# Nanobody design review: an actinomycete thioesterase

Target, a thioesterase from Actinomycetes (possibly a single domain of it): MIRVTPPCWSAEVRYAEADQQGVVFNAHYLLYCDEAMGAFCAQHHILEFAQLVRLKTSTLTWHAPARWGDTIDVFVSVAGLGRTSVSIQFELRVGERSCCTVDTVYVYADDAGAPQPIPDTIRQVLLPENDTR

Starting binder, a 123-residue nanobody (VHH): QVQLVESGGGLAKPGGSLRLSCVATGTFLMIIEMGWYRQAPGKDRELVAEITDDGRTNYADSVKGRFTISRDDAKNAVYLQMSDLKSEDTAVYYCNIEAIYREGNVFTVDDYWGQGTRVTVSS

Computed backbone of the complex, before any changes:
């Protein structure tokens, strides 16, 4: 795969994030995705959205391990958009090696935790450029 | 392929009752929300009622106390019990779901709409 965009978030794997074999524990991959989601929203001037969404589901598919000392790059793409929800795909890589793909659905929630419509201004940011269909 | 099949619309007298039904076909990981919207001629589509996967409901002020929404996840169905019907309830009623569905080997999210069922309330 040839990448033409930079990752939304990058970090070096810390000693505490790896098990005794030097392999990153599964749960930390979700933390990397949370950081990338925050960075994505900050870059697009919708950080408030990241603070108001709730994670509904995540599906992780591991392809290769990441290890202590590796630099993990996280790429973010919008895979789908509903009335109250957005489907985000995270791709976590070490160099050209894909380590994990994470398919996540976030729901934009009100104070009671119930789904509410994503505001039009935010929706425009999440839609593909020049694709109004 | 997802299809929403609405039924139960028709003609009613003021004060009468109708029950709308909508069944969604498809394989879903989860249906986040189900609802009914309506559109009268010359007006924008408006929310009538919606219900979340954990059973919380939301109703338009104009229908509170008269309409009741419910869902049956085993059948992928949503229902709208309409009572004490008024002429202003005349509209085309649309079933809506927001669901997580499988596309290839990934799950994604989208909204789905029915074709509408007409409700006419007239004396």
């Amino acid at each position: 795969m040839i990448r033409v965009t930079p990752p939304c978030w990058s970090a070096e794997v810390r000693y505490a994030e790896a098990d005794q074999q030097g392999v990153v524990f599964n749960a930390h991959y979700l933390l990397y995705c949370d950081e990338a989601m925050g960075a994505f929203c900050a870059q697009h001037h919708i950080l408030e959205f990241a603070q108001l969404v709730r994670l509904k589901t995540s599906t992780l598919t591991w392809h290769a391990p990441a290890r202590w000392g590796d630099t993990i790059d996280v790429f973010v793409s919008v895979a789908g958009l509903g009335r109250t929800s957005v489907s985000i795909q995270f791709e976590l890589r070490v160099g050209e090696r894909s380590c994990c793909t994470v398919d996540t659905v976030y729901v934009y929630a009100d104070d009671a935790g119930a789904p509410q419509p994503i505001p039009d201004t935010i929706r425009q940011v999440l839609l593909p450029e020049n694709d109004t269909r | 392929q997802v299809q929403l099949v609405e039924s139960g619309g028709g003609l009613a007298k003021p004060g009468g009752s109708l029950r709308l039904s909508c069944v969604a076909t498809g394989t879903f990981l989860m249906i986040i929300e189900m609802g009914w919207y309506r559109q009268a001629p010359g007006k924008d589509r408006e929310l009538v009622a919606e219900i979340t996967d954990d059973g919380r409901t939301n109703y338009a002020d104009s229908v509170k106390g008269r309409f009741t929404i419910s869902r049956d996840d085993a059948k992928n169905a949503v229902y709208l019990q309409m009572s004490d019907l008024k002429s202003e309830d005349t509209a085309v009623y649309y079933c809506n779901i927001e669901a997580i569905y499988r596309e290839g080997n990934v799950f994604t999210v989208d909204d789905y709409w029915g074709q509408g069922t007409r409700v006419t309330v007239s004396s």

The site lay across target strands carrying R54 to T59, A79 to L81, S85 to Q89 and D103 to V107. It also took in two target loops, G82 to T84 and A112 to P115. In the starting complex, the binder's CDR3 ran along the stretch from A79 to V86, and its CDR2 faced the A112 to P115 loop. CDR1 reached the target's K56, T57 and V107. Binder residues E33 and E50 formed salt bridges with the target's R83, and binder D53 formed one with K56.

Every structure and binding outcome here came from computation, and none was measured. Residues are numbered sequentially along each chain, not by an antibody scheme. Each candidate was made from the current lead, meaning the best design up to that point, and compared with it. All substitutions were in the binder.

## CDR2 and the A112 to P115 loop

The T52->S variant was predicted to keep about the same affinity as the starting design. T52 in CDR2 had rested against the target's P115, whereas serine, which lacks threonine's methyl group, only grazed it. Binder E33 picked up a contact with that proline, and binder R56 lost its hydrogen bond to the backbone of the target's G113. The methyl group appeared dispensable, perhaps because E33 made up for it. The starting design remained the current lead.

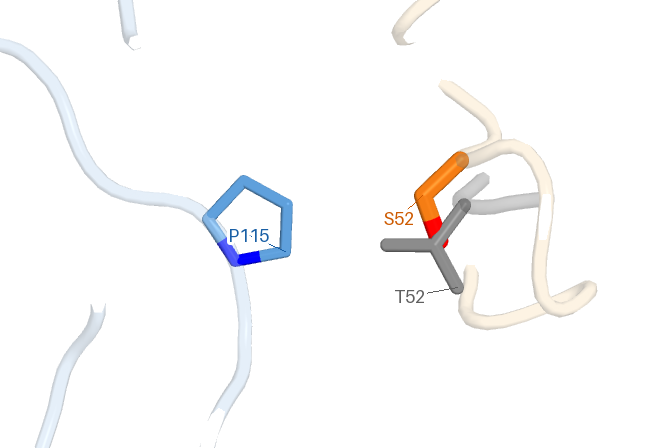
T52->S beside the target's P115, with the old side chain in gray, the new one in orange and target residues in blue. Only one of the repeated predictions is pictured each time, with dashes for its possible hydrogen bonds; the text goes by what most predictions agree on, which may be fewer bonds.

On the prediction for R56->T, binding would be essentially no different. The long arginine had hydrogen-bonded to the target backbone at A112 and G113 and lain against A114. Threonine was much shorter and held no consistent contact with the target. Such bonds may be worth little at an exposed edge, where water competes for them and a flexible side chain must be pinned down to make them. The substitution was not kept.

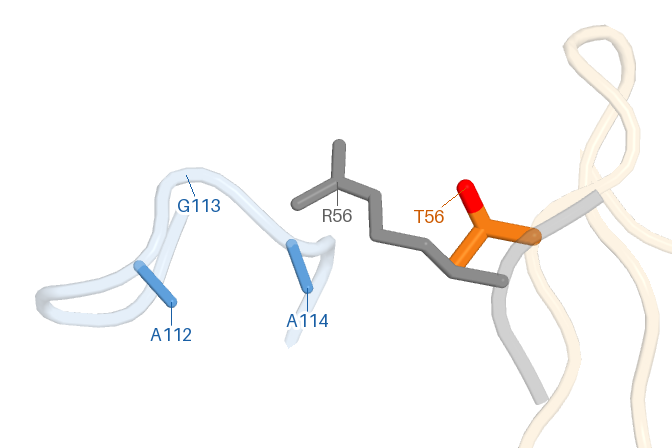
R56->T near the target's A112, G113 and A114.

## CDR3 and CDR1 across the site

Where D111->G was made, the binder's computed affinity slipped. D111 in CDR3 had sat against the target's G82 and R83 and hydrogen-bonded to the R83 backbone. The glycine variant could not be placed reliably on the target, so its contacts were unknown. Removing the side chain plausibly cost that bond and made this end of CDR3 more flexible. The current lead kept its aspartate.

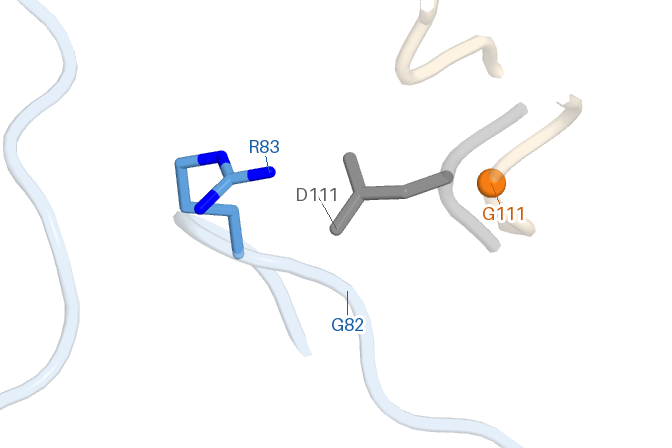
D111->G next to the target's G82 and R83.

The modeled complex suggested that L29->R left binding about where it was. Leucine at this CDR1 position had made a nonpolar contact with the target's T57, and arginine hydrogen-bonded to the same residue. Threonine offers both a methyl and a hydroxyl group, so it can suit either kind of partner. The exchange looked like an even trade and was not carried forward.

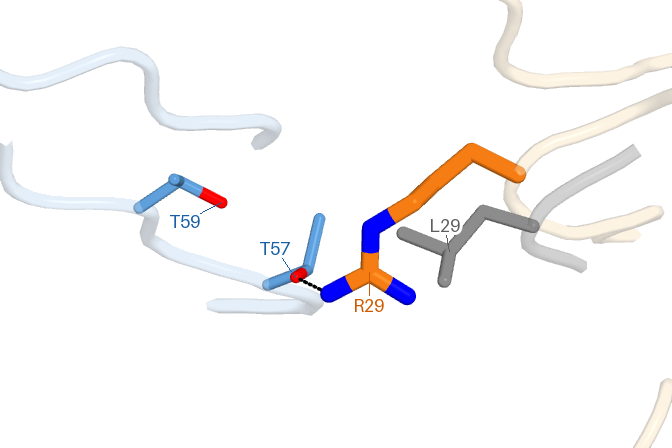
L29->R with the target's T57 and T59.

The L29->F variant was expected to lose affinity for the target. The model gave no trustworthy binding arrangement to compare with leucine's contact at T57. Since the long, charged arginine had been tolerated, neither length nor a need for nonpolar character seemed to be the issue. A broad, rigid ring may have been harder to accommodate than a chain that could bend away. L29 stayed.

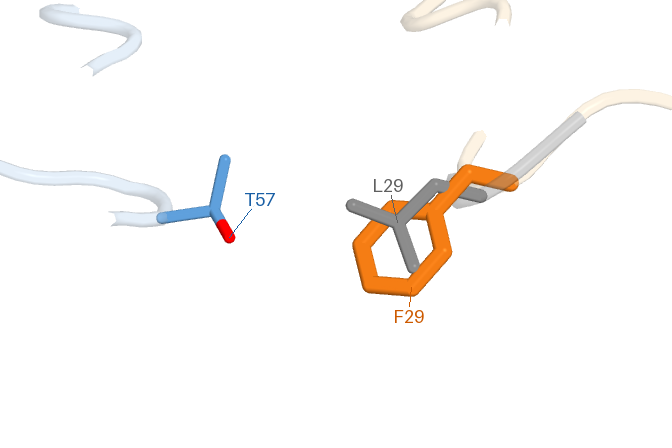
L29->F beside the target's T57.

By the prediction, T108->H would make binding weaker. T108 in CDR3 had hydrogen-bonded to the backbone of the target's A79, and with histidine the binder's position became uncertain. Histidine can also form hydrogen bonds, but its polar atoms lie farther out, on a bulky ring. A bond to a strand backbone allows little adjustment, which probably favored the compact threonine. The candidate was set aside.

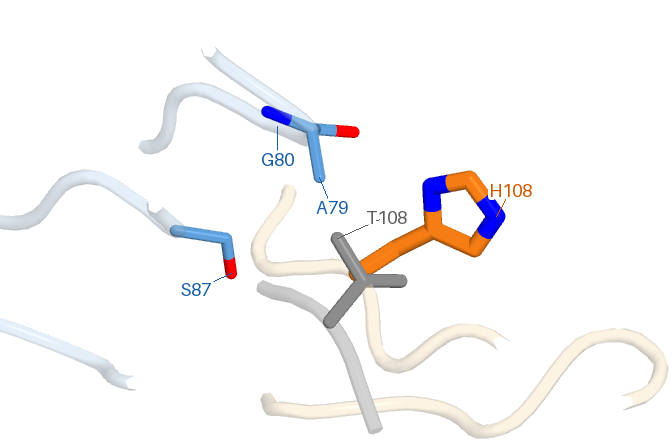
T108->H near the target's A79, G80 and S87.

With E98->L in place, modeled affinity fell sharply. E98 in CDR3 had nestled against the target's G82, R83 and T84. It hydrogen-bonded to the backbone of R83, T84 and S85, and also to the T84 and S85 side chains. A carboxylate suits a turn like this, where backbone amides and hydroxyls can converge on it. Leucine could accept none of those bonds, and the variant produced no dependable complex. The glutamate looked like a central anchor and was retained.

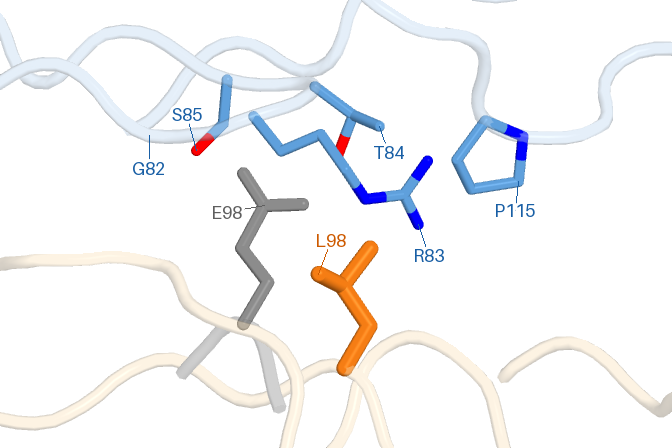
E98->L at the target's G82 to S85 segment, with P115 also drawn.

The model indicated that I32->L tightened binding relative to the current lead. Isoleucine at this CDR1 position had touched the target's V107, whereas leucine lay against K56, whose long hydrocarbon stem can serve as a nonpolar surface. Elsewhere, the backbone of binder V109 gained a hydrogen bond to the target's S87. Binder L29 lost its contact with T57, and binder R56 lost its bond to the A112 backbone. The two isomers differ only in where they branch, so the gain probably came from shape and a small resettling of the interface. This candidate became the current lead.

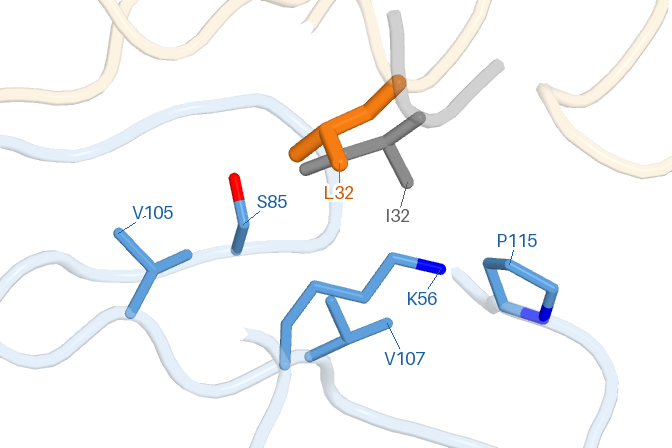
I32->L among the target's K56, S85, V105, V107 and P115.

## Around the target's R83 loop and K56

The V109->Q variant was predicted to lose a great deal of affinity. In the current lead, V109 of CDR3 fitted against the target's G80, L81, S85, V86 and S87. Its backbone hydrogen-bonded to the L81 backbone and to S87. Valine is compact, nonpolar and inclined to an extended backbone, all useful for lying along a strand. The glutamine variant had no well-defined placement, possibly because a longer, polar side chain could not fit that space. It was dropped.

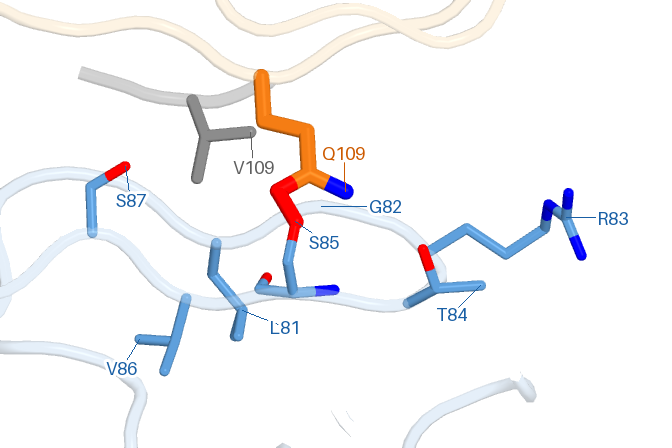
V109->Q against the target's L81 to S87 stretch.

D111->Q, according to the prediction, would make binding much weaker. Aspartate had still been touching the target's G82 and R83 and bonding to the R83 backbone, while glutamine left the complex unresolved. The substitution both removed a charge and added a methylene, and this candidate alone could not separate the two effects. Together with the glycine result, it suggested that the position needed more than just any polar side chain. The current lead was unchanged.

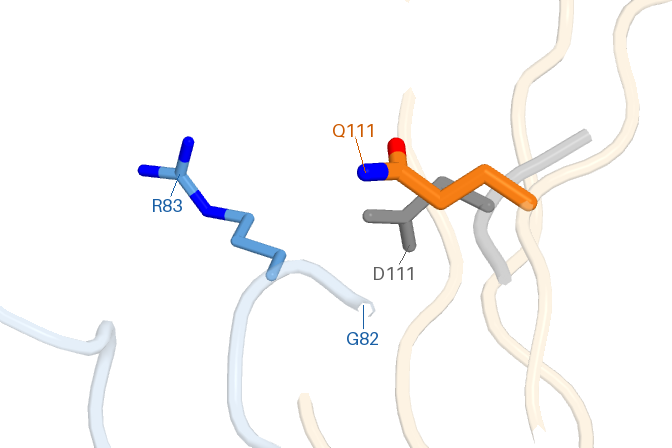
D111->Q beside the target's G82 and R83.

Where L32->F/R56->L was introduced, computed affinity declined. L32 had been in contact with the target's K56 and R56 with A114, but no reliable arrangement emerged for the double variant. The aromatic ring may have crowded a space that suited leucine, or a hydrophobic residue at 56 may have been poorly matched to the loop edge. The earlier tolerance of threonine at 56 pointed somewhat toward the ring, though neither substitution was tested alone. Both were discarded.

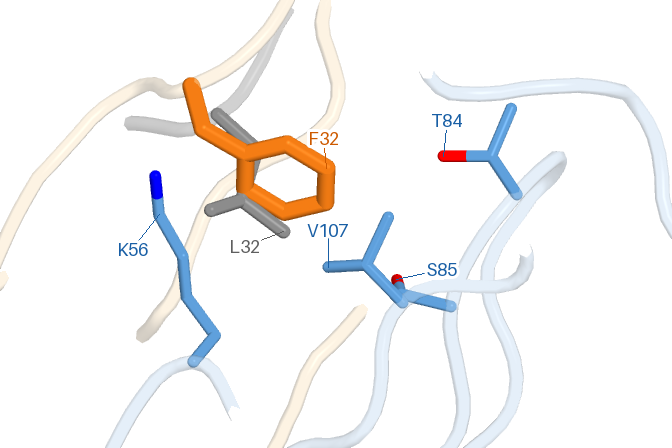
The L32->F substitution with the target's K56, T84, S85 and V107.

The modeled complex suggested that E50->T did not appreciably change binding. E50 in CDR2 had formed a salt bridge with the target's R83, and the shorter, neutral threonine made only marginal contact with it. Binder E33 also paired with R83 in the starting complex, which may have made the E50 bridge redundant. The current lead kept E50.

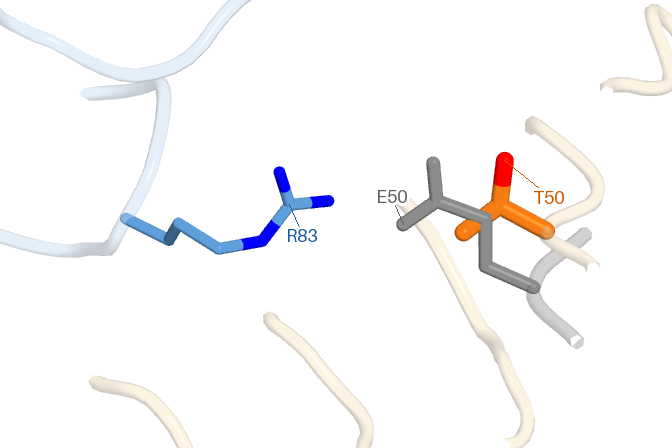
E50->T near the target's R83.

The V109->D variant was expected to bind far more weakly. Valine's close fit between the target's L81 and S85 to S87 gave way to a complex that could not be modeled with confidence. Aspartate is near valine in size, so excess length could not account for both results at this position. The likelier common cause was a polar group forced into a snug, partly nonpolar space, where shedding water is costly. V109 was retained.

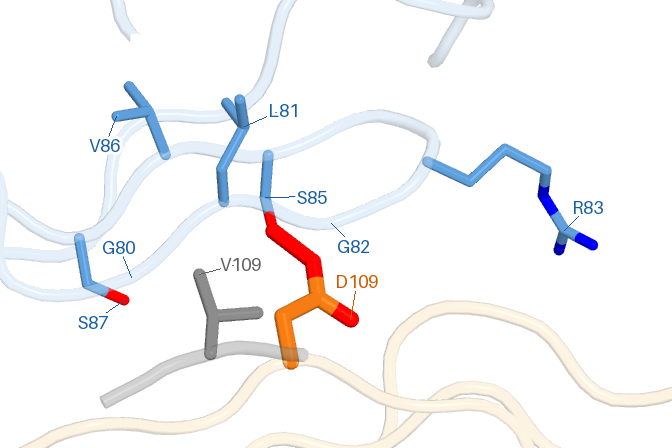
V109->D alongside the target's G80 to R83 and S85 to S87.

On this prediction, D111->N would make binding stronger. Asparagine preserved the hydrogen bond to the target's R83 backbone and stayed against that residue, although the G82 contact dropped away. Binder R56 also regained its bond to the A112 backbone. Asparagine has aspartate's reach without its charge, while glycine has no side chain and glutamine a longer one, so the series suggested that length mattered and negative charge was unnecessary. The contacts did not clearly explain the gain itself, though a neutral amide may be easier to bury. The candidate took over as the current lead.

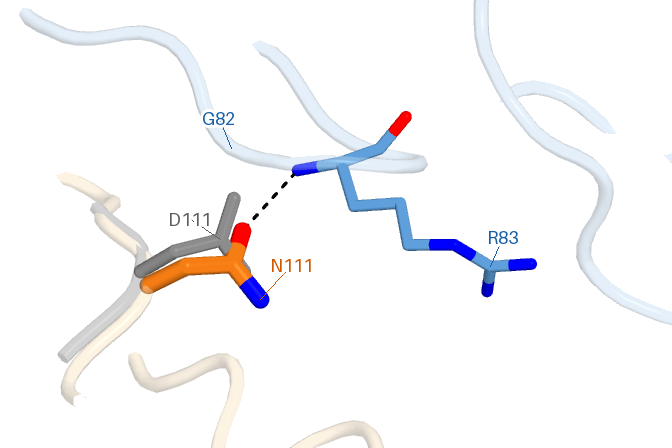
D111->N at the target's G82 and R83.

## The strand face from T57 to V105

With F107->M, the binder's predicted affinity climbed. Phenylalanine at this CDR3 position had lain against the target's T59 and D103. Methionine kept the D103 contact, left T59 and reached T57 and T104. Its flexible, unbranched chain could plausibly follow the uneven surface of neighboring strands better than a flat ring. This substitution was carried into the current lead.

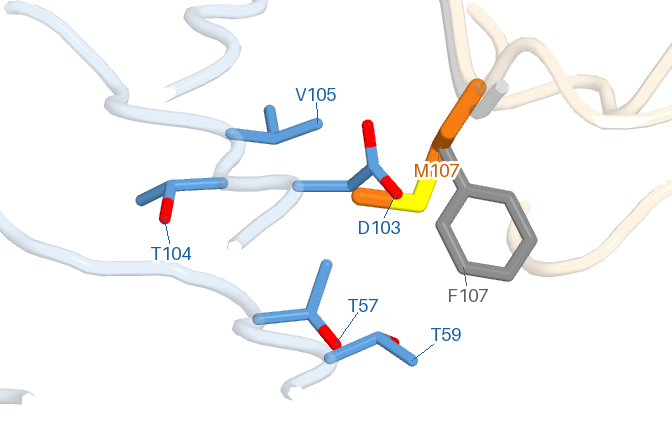
F107->M over the target's T57, T59, D103, T104 and V105.

The model suggested that T52->D/I100->V tightened binding compared with the current lead. Aspartate at 52 touched the target's P115 as threonine had, and valine at 100 kept isoleucine's contact with V105 using one carbon fewer. Binder E33 gained contacts with the target's T84 and P115, while binder V109 lost its backbone pairing with L81. These shifts hinted at a slight reseating of the binder but offered no clear cause for the improvement. Neither substitution could be credited separately, and both were kept.

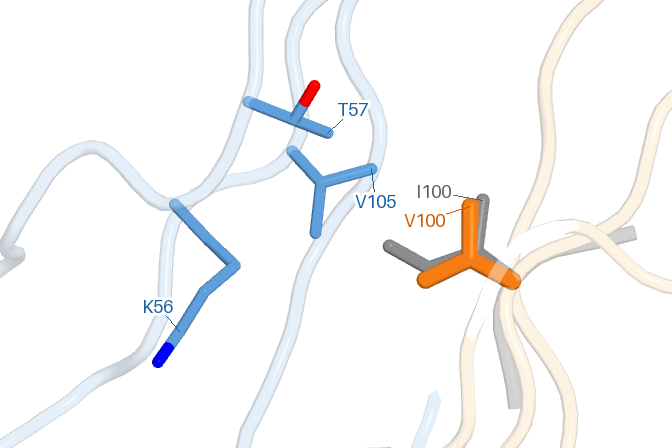
The I100->V substitution near the target's K56, T57 and V105.

## The resulting complex

The best design overall carried I32->L/T52->D/I100->V/F107->M/D111->N. It was predicted to bind far better than the starting nanobody, and its interface was modeled with confidence.

Final binder: QVQLVESGGGLAKPGGSLRLSCVATGTFLMILEMGWYRQAPGKDRELVAEIDDDGRTNYADSVKGRFTISRDDAKNAVYLQMSDLKSEDTAVYYCNIEAVYREGNVMTVDNYWGQGTRVTVSS

In this model, the target's R83 was held by salt bridges from binder E33 and E50 and a hydrogen bond from framework residue Y37. Binder D53 still paired with K56, and binder R102 formed a salt bridge with D103. One possible liability was binder R56, whose positive charge lay close to the target's R54.

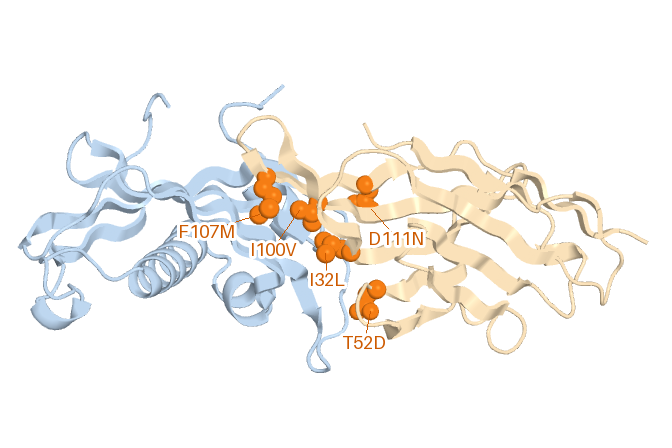
The whole final complex, with the target in pale blue, the binder in pale orange and side chains that differ from the start as orange spheres.

## What this target wants

The predictions favored a CDR3 closely matched to the target's A79 to S87 stretch. That meant glutamate at binder position 98 to gather hydrogen bonds from R83, T84 and S85, and a compact nonpolar residue at 109, where valine suited L81 and V86. It also meant a small hydroxyl side chain at 108 for the A79 backbone, and a short polar one at 111 for the R83 backbone, with asparagine preferred to aspartate.

On the adjoining strands, the models favored aliphatic or flexible nonpolar side chains: leucine at 32 against K56 and methionine at 107 across T57 and D103 to V105. Valine at 100 and aspartate at 52 were supported only as a pair. Positions 50 and 56 each accepted threonine with little predicted effect, despite losing a salt bridge or hydrogen bonds. The acidic partners E33 and D53 persisted but were never varied.

The predictions argued against a hydrophobic replacement at 98, polar or charged residues at 109, and removing or lengthening the side chain at 111. They also disfavored bulky rings at 29 and 108, and possibly at 32.